The target is an HD domain-containing protein from uncultured Prochlorococcus sp.

Target sequence: MAHLNLMKNINLKDKKEFFRMINYLFSQKGKEQYAGEEITVSDHMLQSATHAVNNGLSDEIIIASLFHDVGHLLLDQDIYSKYNDHEKIGAEFIKDFFSDKIFNCVRMHVDAKRYLCTKDSSYFAKLSSASVASLKVQGGEMNKEEIKSFEKNQFFNEILLVRELDEKAKDTNFKNLELEFFITKIESIFLS

Starting binder, a 63-residue minibinder: MTEDEKLIAKVKEEIAELERELKELEEKMSSKGPDDELEEEAKEIKYKIIILKALLKVLKFEL

Modelled complex:
Amino acid sequence: MAHLNLMKNINLKDKKEFFRMINYLFSQKGKEQYAGEEITVSDHMLQSATHAVNNGLSDEIIIASLFHDVGHLLLDQDIYSKYNDHEKIGAEFIKDFFSDKIFNCVRMHVDAKRYLCTKDSSYFAKLSSASVASLKVQGGEMNKEEIKSFEKNQFFNEILLVRELDEKAKDTNFKNLELEFFITKIESIFLS
Amino acid sequence: MTEDEKLIAKVKEEIAELERELKELEEKMSSKGPDDELEEEAKEIKYKIIILKALLKVLKFEL
């Protein structure tokens, strides 16, 4: 397996560097206000993870929800395109630090939306106009081959659960748990 | 040189190496046409560069 480490000369498995990055990303990048009334990316992720806590879900699901959109925060605003591979960038960022379950939940959460839209007309009907627009750019509904491949993923149910939490995390008046609450959970499941 | 300054230098060097590798892959794909494995490799290099550039911003912000 080539390139298990993201950087050949830098140990990103060091908790120090990882926590420096997430503190910066959530405090500086994730709290930048987008023009208008939108929830911030940081608040969206914290809300998704808070829903997982409130539903008594595992630490793996909580942390997967916390990081599911971290790829948006890794990009500069001038290259922050609504069409970049944020789920894949985010998964690449976390893949050496967490389990395959967490990796797959983050990497596949866009495909989970595509899958649910194909398989469940009531799910599609609940999507906002913004989510419908992004679906088209993200590849639209799944074909039969894509459905079969997606359903074979050993983490199929966990991926769909993280997607469900992601879709609920759009309430501008919801009171999130803050990043500091999640630090202990991150440390407990961090692969070091 | 501080530990952060040493790390910044290492990160810059790694970015330069990855950018060189990406350029070589892009030239190879241009001359040989579509290849799914080459395209996947190129995307992984782009993701690493994005992540390393984010790390540089973190390190410089804290200096």
């Amino acid at each position: 397996m080539a390139h298990l480490n993201l950087m050949k000369n830098i140990n990103l498995k060091d908790k120090k560097e990882f926590f420096r990055m997430i503190n910066y990303l959530f405090s500086q990048k994730g709290k930048e206000q987008y023009a208008g009334e939108e929830i911030t990316v940081s608040d969206h992720m914290l809300q998704s993870a808070t829903h997982a806590v409130n539903n008594g879900l595992s630490d793996e699901i909580i942390i997967a929800s916390l990081f599911h959109d971290v790829g948006h925060l890794l990009l500069d605003q001038d290259i922050y395109s609504k069409y970049n591979d944020h789920e894949k960038i985010g998964a690449e960022f976390i893949k050496d630090f967490f389990s395959d379950k967490i990796f797959n939940c983050v990497r596949m959460h866009v495909d989970a939306k595509r899958y649910l839209c194909t398989k469940d007309s009531s799910y599609f009907a609940k999507l906002s106009s913004a989510s419908v627009a992004s679906l088209k750019v993200q590849g639209g509904e799944m074909n039969k081959e894509e459905i079969k491949s997606f359903e074979k993923n050993q983490f199929f149910n966990e991926i769909l659960l993280v997607r469900e939490l992601d879709e609920k995390a759009k309430d501008t008046n919801f009171k999130n748990l803050e990043l500091e609450f999640f630090i202990t959970k991150i440390e407990s499941i961090f692969l070091s | 040189m501080t530990e952060d300054e040493k790390l910044i230098a290492k990160v810059k060097e790694e970015i330069a190496e990855l950018e060189r590798e990406l350029k070589e892959l892009e030239e190879k794909m241009s001359s040989k046409g579509p290849d799914d494995e080459l395209e996947e490799e190129a995307k992984e290099i782009k993701y690493k560069i994005i992540i390393l550039k984010a790390l540089l911003k973190v390190l410089k912000f804290e200096l």

Everything said here about structure or binding was computed by a model; none of it was measured at the bench.

## p.Val58Thr

Problem: Position 58 sits on the binder's helix 2. Can p.Val58Thr be regarded as beneficial for predicted engagement of the target?

Solution: Yes, it is predicted to be beneficial, and this candidate becomes the parent sequence. Val58 packs against target Arg20, Met21 and Tyr24, and Thr58 keeps all three. The binder's Lys57 also comes to rest on target Tyr24. Threonine is close to valine in size but carries a hydroxyl, which probably suits a patch that mixes charged, greasy and aromatic groups.

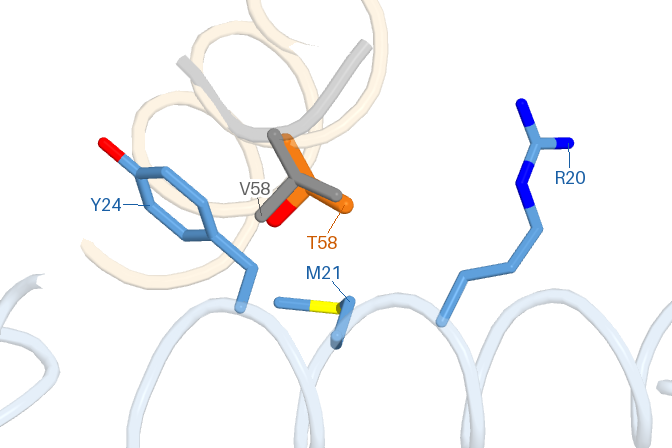
p.Val58Thr beside target Arg20, Met21 and Tyr24, with the old side chain in gray, the new one in orange and the target's residues in blue. The close-ups each come from a single predicted structure, whose polar contacts are dashed; some don't hold up in repeat predictions, and the text doesn't count them.

## p.Asp4Gln, p.Ala54Leu and p.Leu55Ile

Problem: One change falls on helix 1 and two on helix 2. Do they make this binder stickier to the target, by prediction?

Solution: No, less sticky, so the parent sequence stays. Asp4 forms a salt bridge with target Arg20; Gln4, having no charge, makes no steady contact. Leu54 does gain packing on target Met21, Tyr24 and Leu25, and Ile55 reaches Met7, Ile10 and Met21. But the whole binder shifts, and Lys57 trades its salt bridge with target Asp76 for a hydrogen bond to Tyr24. Losing charge pairs may outweigh the added grease, though the three changes can't be separated.

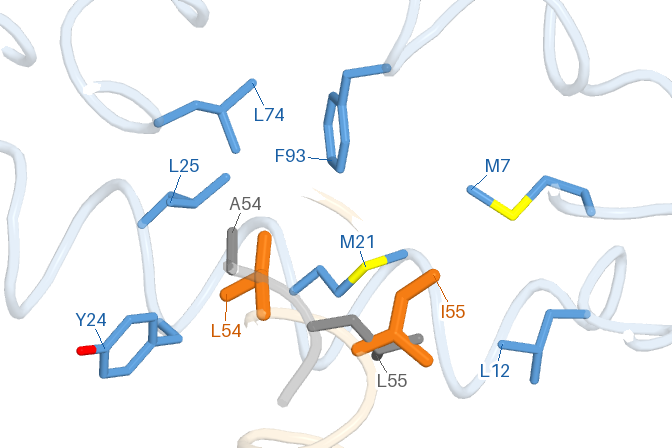
p.Leu55Ile and p.Ala54Leu near target Met7, Leu12, Met21, Tyr24, Leu25, Leu74 and Phe93.

## p.Tyr47Gln

Problem: Tyr47 is on helix 2. Is predicted binding gained or reduced with p.Tyr47Gln?

Solution: Neither; it is predicted to be about unchanged, and the parent sequence stays. Tyr47 hydrogen-bonds to target Asp85 and packs on Asp85, Lys88, Ile89 and Glu92. The smaller Gln47 keeps only Ile89. Meanwhile, the binder's Glu19 and Leu22 pick up contacts with target Tyr80, including a hydrogen bond from Glu19, which may offset the loss.

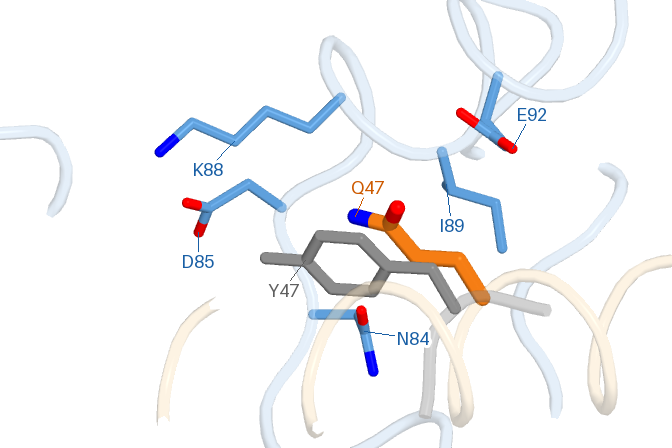
p.Tyr47Gln near target Asn84, Asp85, Lys88, Ile89 and Glu92.

## p.Leu7Lys, p.Glu14Asp and p.Tyr47His

Problem: Two changes on helix 1 join another at position 47. Does this variant retain less predicted affinity for the target than the parent sequence?

Solution: Yes, far less is expected, and the parent sequence stays. The model finds no trustworthy placement for this candidate, so its new contacts can't be read. In the parent, Leu7 packs on target Glu17, Glu14 touches nothing steadily, and Tyr47 holds its hydrogen bond and packing around Asp85 to Glu92. Nothing here shows which change does the damage.

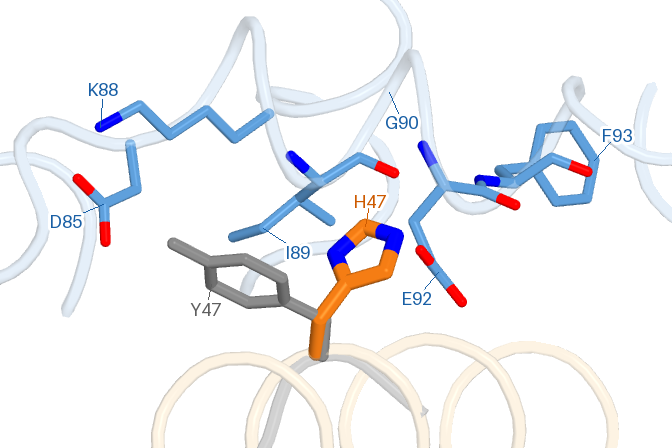
p.Tyr47His, laid onto the earlier design's pose, near target Asp85, Lys88, Ile89, Gly90, Glu92 and Phe93.

## p.Leu52Ser

Problem: Leu52 lies on helix 2 but has no steady contact with the target. Does p.Leu52Ser hurt the binder's predicted binding?

Solution: Yes, it is predicted to hurt binding badly, and the parent sequence stays. The model no longer docks the binder with any confidence. Since Leu52 doesn't work at the interface, it more likely helps hold the binder's own helices together, a job for which small, polar serine is poorly suited.

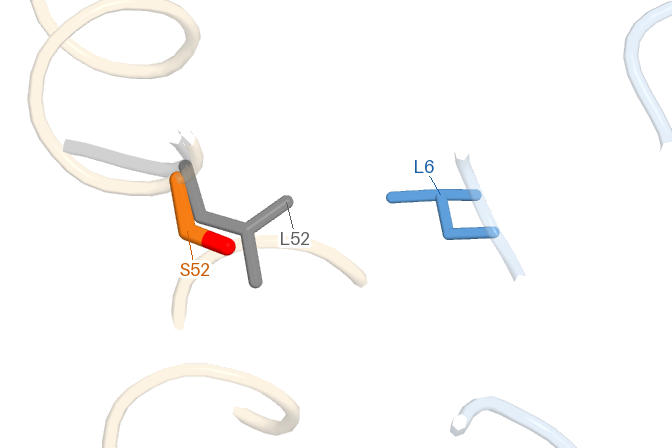
p.Leu52Ser, laid onto the earlier design's pose, near target Leu6.

## p.Phe61His

Problem: Phe61 is near the end of helix 2. Does p.Phe61His improve predicted binding, or is it a liability?

Solution: Neither; it is predicted to be neutral, and the parent sequence stays. Phe61 packs on target Tyr24 and Gln28, and His61 packs on the same two. Both side chains are flat aromatic rings, which is probably what matters here.

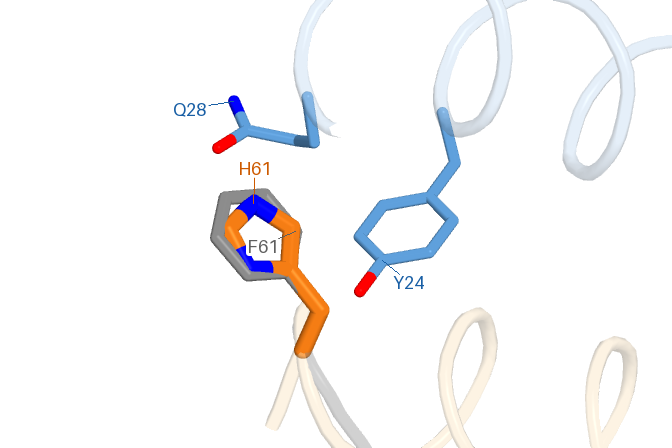
p.Phe61His beside target Tyr24 and Gln28.

## p.Leu7Asp, p.Ile51Val and p.Lys57Ala

Problem: One change is on helix 1 and two are on helix 2. Can the set be regarded as beneficial for predicted engagement of the target?

Solution: No, it is predicted to be strongly detrimental, and the parent sequence stays. No reliable pose emerges. In the parent, Leu7 packs on target Glu17, Ile51 on Met7, Glu92 and Phe93, and Lys57 on Tyr24 while pairing with Asp76. Asp7 would put a negative charge near negative Glu17, and Ala57 can't form a salt bridge. Either could contribute, but the trio hides the shares.

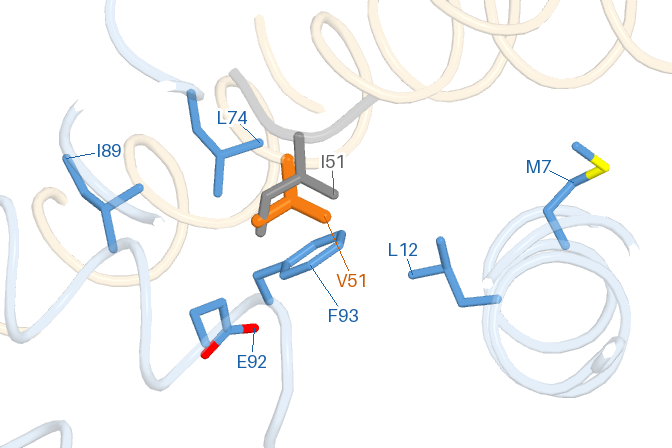
p.Ile51Val near target Met7, Leu12, Leu74, Ile89, Glu92 and Phe93.

## p.Val11Thr, p.Lys53Arg and p.Leu56Ile

Problem: Position 11 is on helix 1; 53 and 56 are on helix 2. Do these changes make this binder stickier to the target, by prediction?

Solution: Yes, stickier, and this candidate becomes the parent sequence. The contacts don't say why: none of the three residues touches the target steadily before or after. All three swaps are mild in size, and any benefit may come through the binder itself.

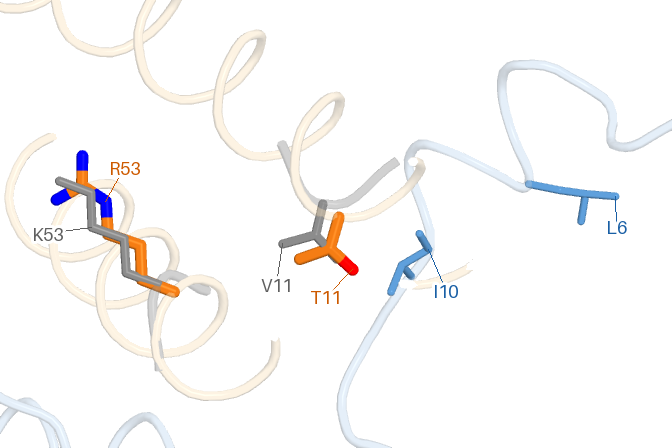
p.Val11Thr and p.Lys53Arg near target Leu6 and Ile10.

## p.Lys10Arg, p.Tyr47Leu and p.Leu59Asp

Problem: Position 10 is on helix 1, and 47 and 59 are on helix 2. Is predicted binding gained or reduced with this set?

Solution: Reduced, by a large margin in the prediction, so the parent sequence stays. The pose is too uncertain to read. In the parent, Tyr47 packs on target Asp85, Lys88, Ile89 and Glu92, while Lys10 and Leu59 make only glancing contacts. Placing a charge at greasy Leu59 is one plausible culprit, but it isn't isolated.

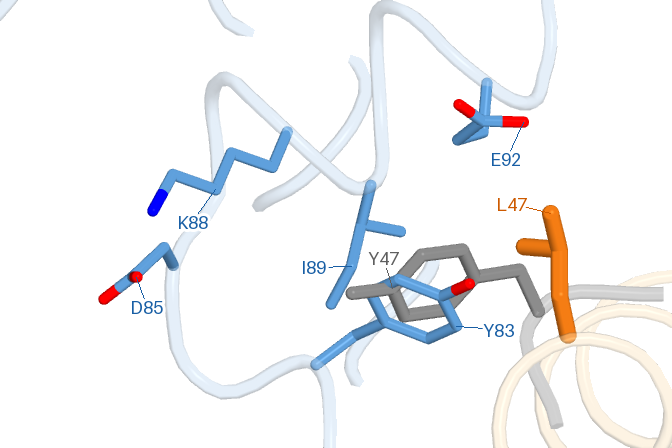
p.Tyr47Leu near target Tyr83, Asp85, Lys88, Ile89 and Glu92.

## p.Glu13Ala, p.Glu19Gln and p.Tyr47Phe

Problem: Two acids on helix 1 change along with Tyr47. Does this variant retain less predicted affinity for the target than the parent sequence?

Solution: Yes, it is predicted to retain less, and the parent sequence stays. Phe47 keeps all of Tyr47's packing, on target Asp85, Lys88, Ile89 and Glu92. Glu13 packs on target Met7, and the shorter Ala13 loses that contact, while Glu14 gains one with Ile10. Position 19 makes no steady contact either way. The lost Met7 contact may matter, but the set leaves this open.

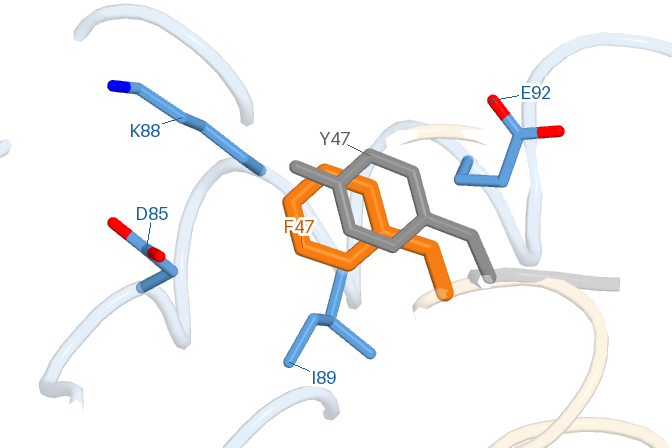
p.Tyr47Phe near target Asp85, Lys88, Ile89 and Glu92.

## p.Glu17Gln, p.Tyr47Phe and p.Leu55Ile

Problem: The binder's own Glu17 is on helix 1; the other two positions are on helix 2. Does this set hurt the binder's predicted binding?

Solution: Yes, it is predicted to hurt binding severely, and the parent sequence stays. The model can't place the binder confidently. In the parent, Glu17 has no steady target contact, Tyr47 packs across Asp85 to Glu92, and Leu55 packs on Met21. Those contacts don't explain so large a drop.

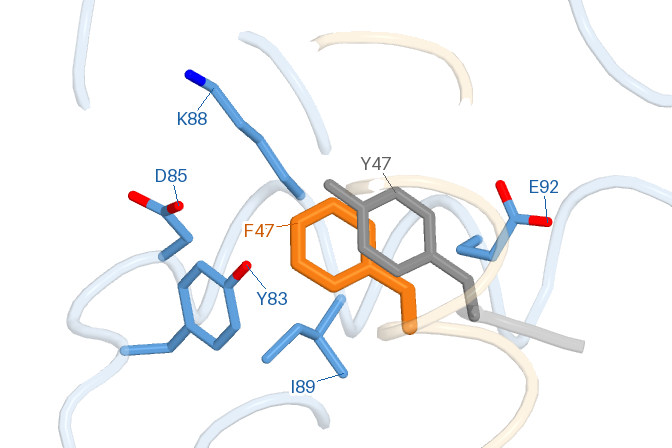
p.Tyr47Phe near target Tyr83, Asp85, Lys88, Ile89 and Glu92.

## p.Leu7Tyr, p.Glu14Tyr and p.Ile50Val

Problem: Helix 1 receives two tyrosines, and helix 2 a slimmer side chain at 50. Do these changes improve predicted binding, or are they a liability?

Solution: They are a predicted liability, and the parent sequence stays. Tyr7 keeps its packing on target Glu17 and adds Asn11, with a hydrogen bond to that residue's backbone. Tyr14 packs on Leu6, Met7 and Ile10. Yet Val50, smaller than isoleucine, keeps Leu74 and loses Ile89. Extra contacts on helix 1 evidently don't guarantee a better prediction.

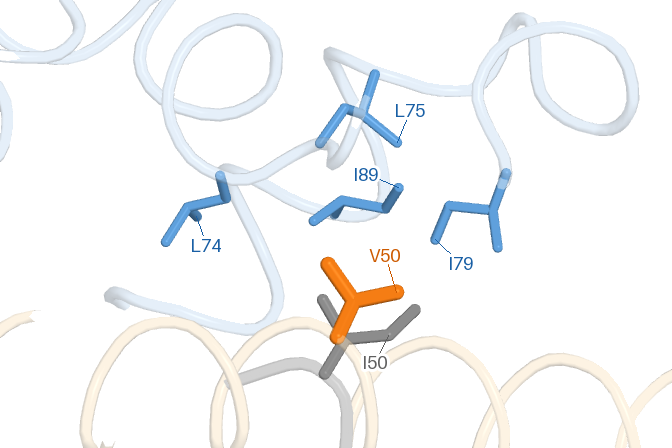
p.Ile50Val near target Leu74, Leu75, Ile79 and Ile89.

## p.Thr58Asn

Problem: Position 58 changes again, now from threonine. Can p.Thr58Asn be regarded as beneficial for predicted engagement of the target?

Solution: No, it is predicted to be detrimental, and the parent sequence stays. Asn58 still packs on target Met21 and Tyr24 but gives up Arg20, and Lys57 loses its packing on Tyr24. Small gains at Leu74 and Leu75 don't appear to compensate. Asparagine is more polar than threonine and lacks its methyl group, which may suit this partly greasy patch less well.

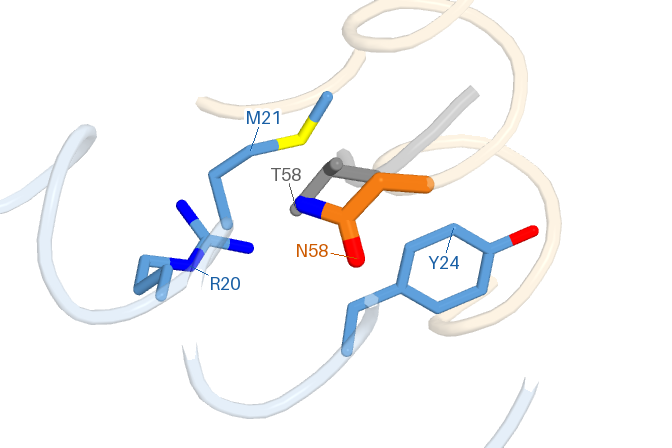
p.Thr58Asn beside target Arg20, Met21 and Tyr24.

## p.Asp4Pro, p.Ile50Leu and p.Leu55Phe

Problem: Position 4 is on helix 1, while 50 and 55 are on helix 2. Do these changes make this binder stickier to the target, by prediction?

Solution: No, about equally sticky, so the parent sequence stays. Pro4 can't keep Asp4's salt bridge with target Arg20, but the neighboring Glu3 forms one instead. Leu50 has only light contacts where Ile50 packs on Leu74 and Ile89, whereas the larger Phe55 adds Leu12 and Glu17 to Met21. Gains and losses may roughly cancel.

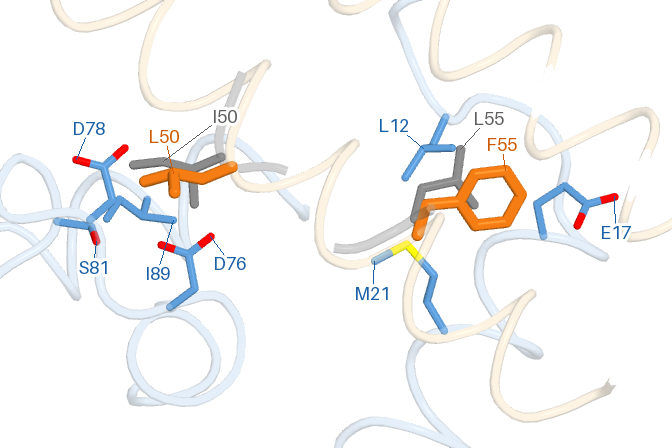
p.Ile50Leu and p.Leu55Phe near target Leu12, Glu17, Met21, Asp76, Asp78, Ser81 and Ile89.

## p.Glu62Asp

Problem: Glu62 is at the tail of helix 2. Is predicted binding gained or reduced with p.Glu62Asp?

Solution: Neither; it is predicted to be about unchanged, and the parent sequence stays. Both acids form a salt bridge with target Arg20, so the negative charge seems to count for more than the side chain's length.

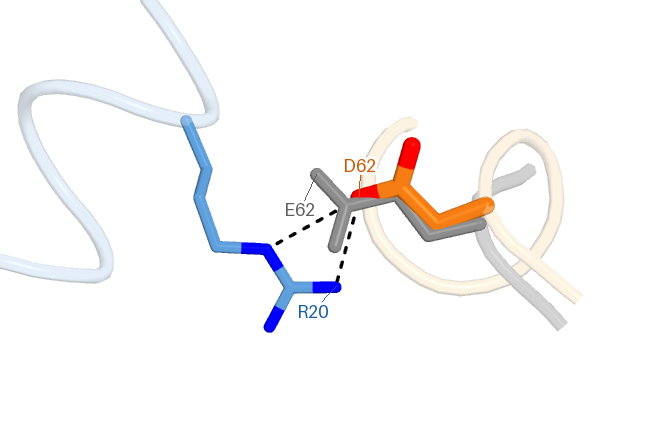
p.Glu62Asp beside target Arg20.

## p.Lys43Gln, p.Glu44Thr and p.Tyr47Ser

Problem: All three changes lie toward the start of helix 2. Does this variant retain less predicted affinity for the target than the parent sequence?

Solution: No, it is predicted to hold more, and this candidate becomes the parent sequence. Lys43 sits near target Lys88, like charge beside like; neutral Gln43 packs on Lys88 and Asp85 instead. Thr44 lightly touches Glu92. Ser47 keeps Ile89 and Glu92 but drops Asp85 and Lys88. Elsewhere, Ile50 gains Leu75 and Arg53 forms a salt bridge with Asp78. Relieving the charge clash is a likely help, though not one isolated here.

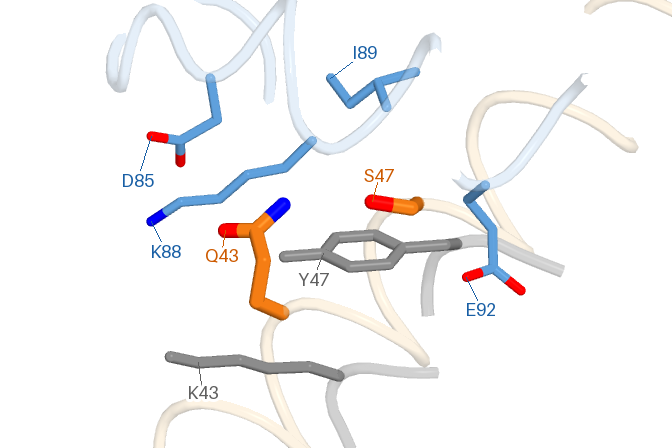
p.Tyr47Ser and p.Lys43Gln near target Asp85, Lys88, Ile89 and Glu92.

## The best design

The last parent sequence is the overall best, and it is predicted to bind far better than the starting design. It carries p.Val11Thr, p.Lys43Gln, p.Glu44Thr, p.Tyr47Ser, p.Lys53Arg, p.Leu56Ile and p.Val58Thr.

Final binder: MTEDEKLIAKTKEEIAELERELKELEEKMSSKGPDDELEEEAQTIKSKIIILRALIKTLKFEL

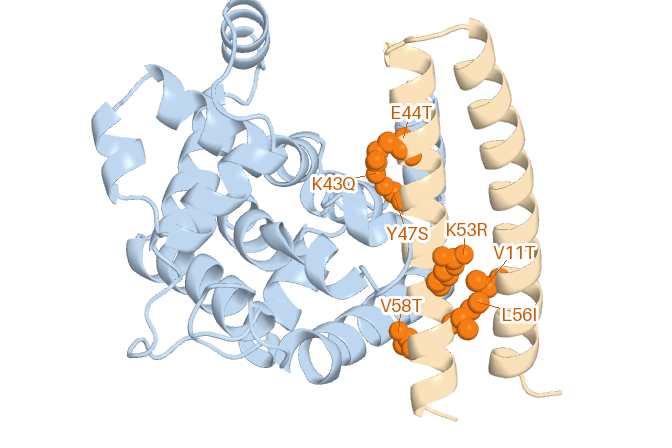
The whole final complex, with the target in pale blue, the binder in pale orange and the side chains that differ from the start as orange spheres.

## What this target wants from a binder

The predictions favor a binder whose helix 2 carries most of the interface. Its greasy side chains, Ile50, Ile51 and Leu55, cover target Leu74, Leu75, Ile89, Phe93 and Met21. Replacements there never came out ahead, but they were always tested in groups, so the exact shape required remains uncertain.

Position 58 favors threonine over valine, and asparagine falls behind threonine. Position 61 accepts phenylalanine or histidine, so an aromatic ring is a sound choice. Around these, charges should be matched: an acid at 62 for target Arg20, with another near the start of helix 1, and bases at 57 and 53 for Asp76 and Asp78.

Position 47 doesn't need tyrosine. Glutamine alone is neutral, and serine appears in a winning set; phenylalanine, histidine and leucine appear only in losing sets, where they can't be blamed individually. At 43, a neutral side chain looks safer than lysine near target Lys88, again with the doubt of a grouped change.

Finally, avoid polar swaps at Leu52. It doesn't touch the target, yet the predicted binding collapses when it becomes serine.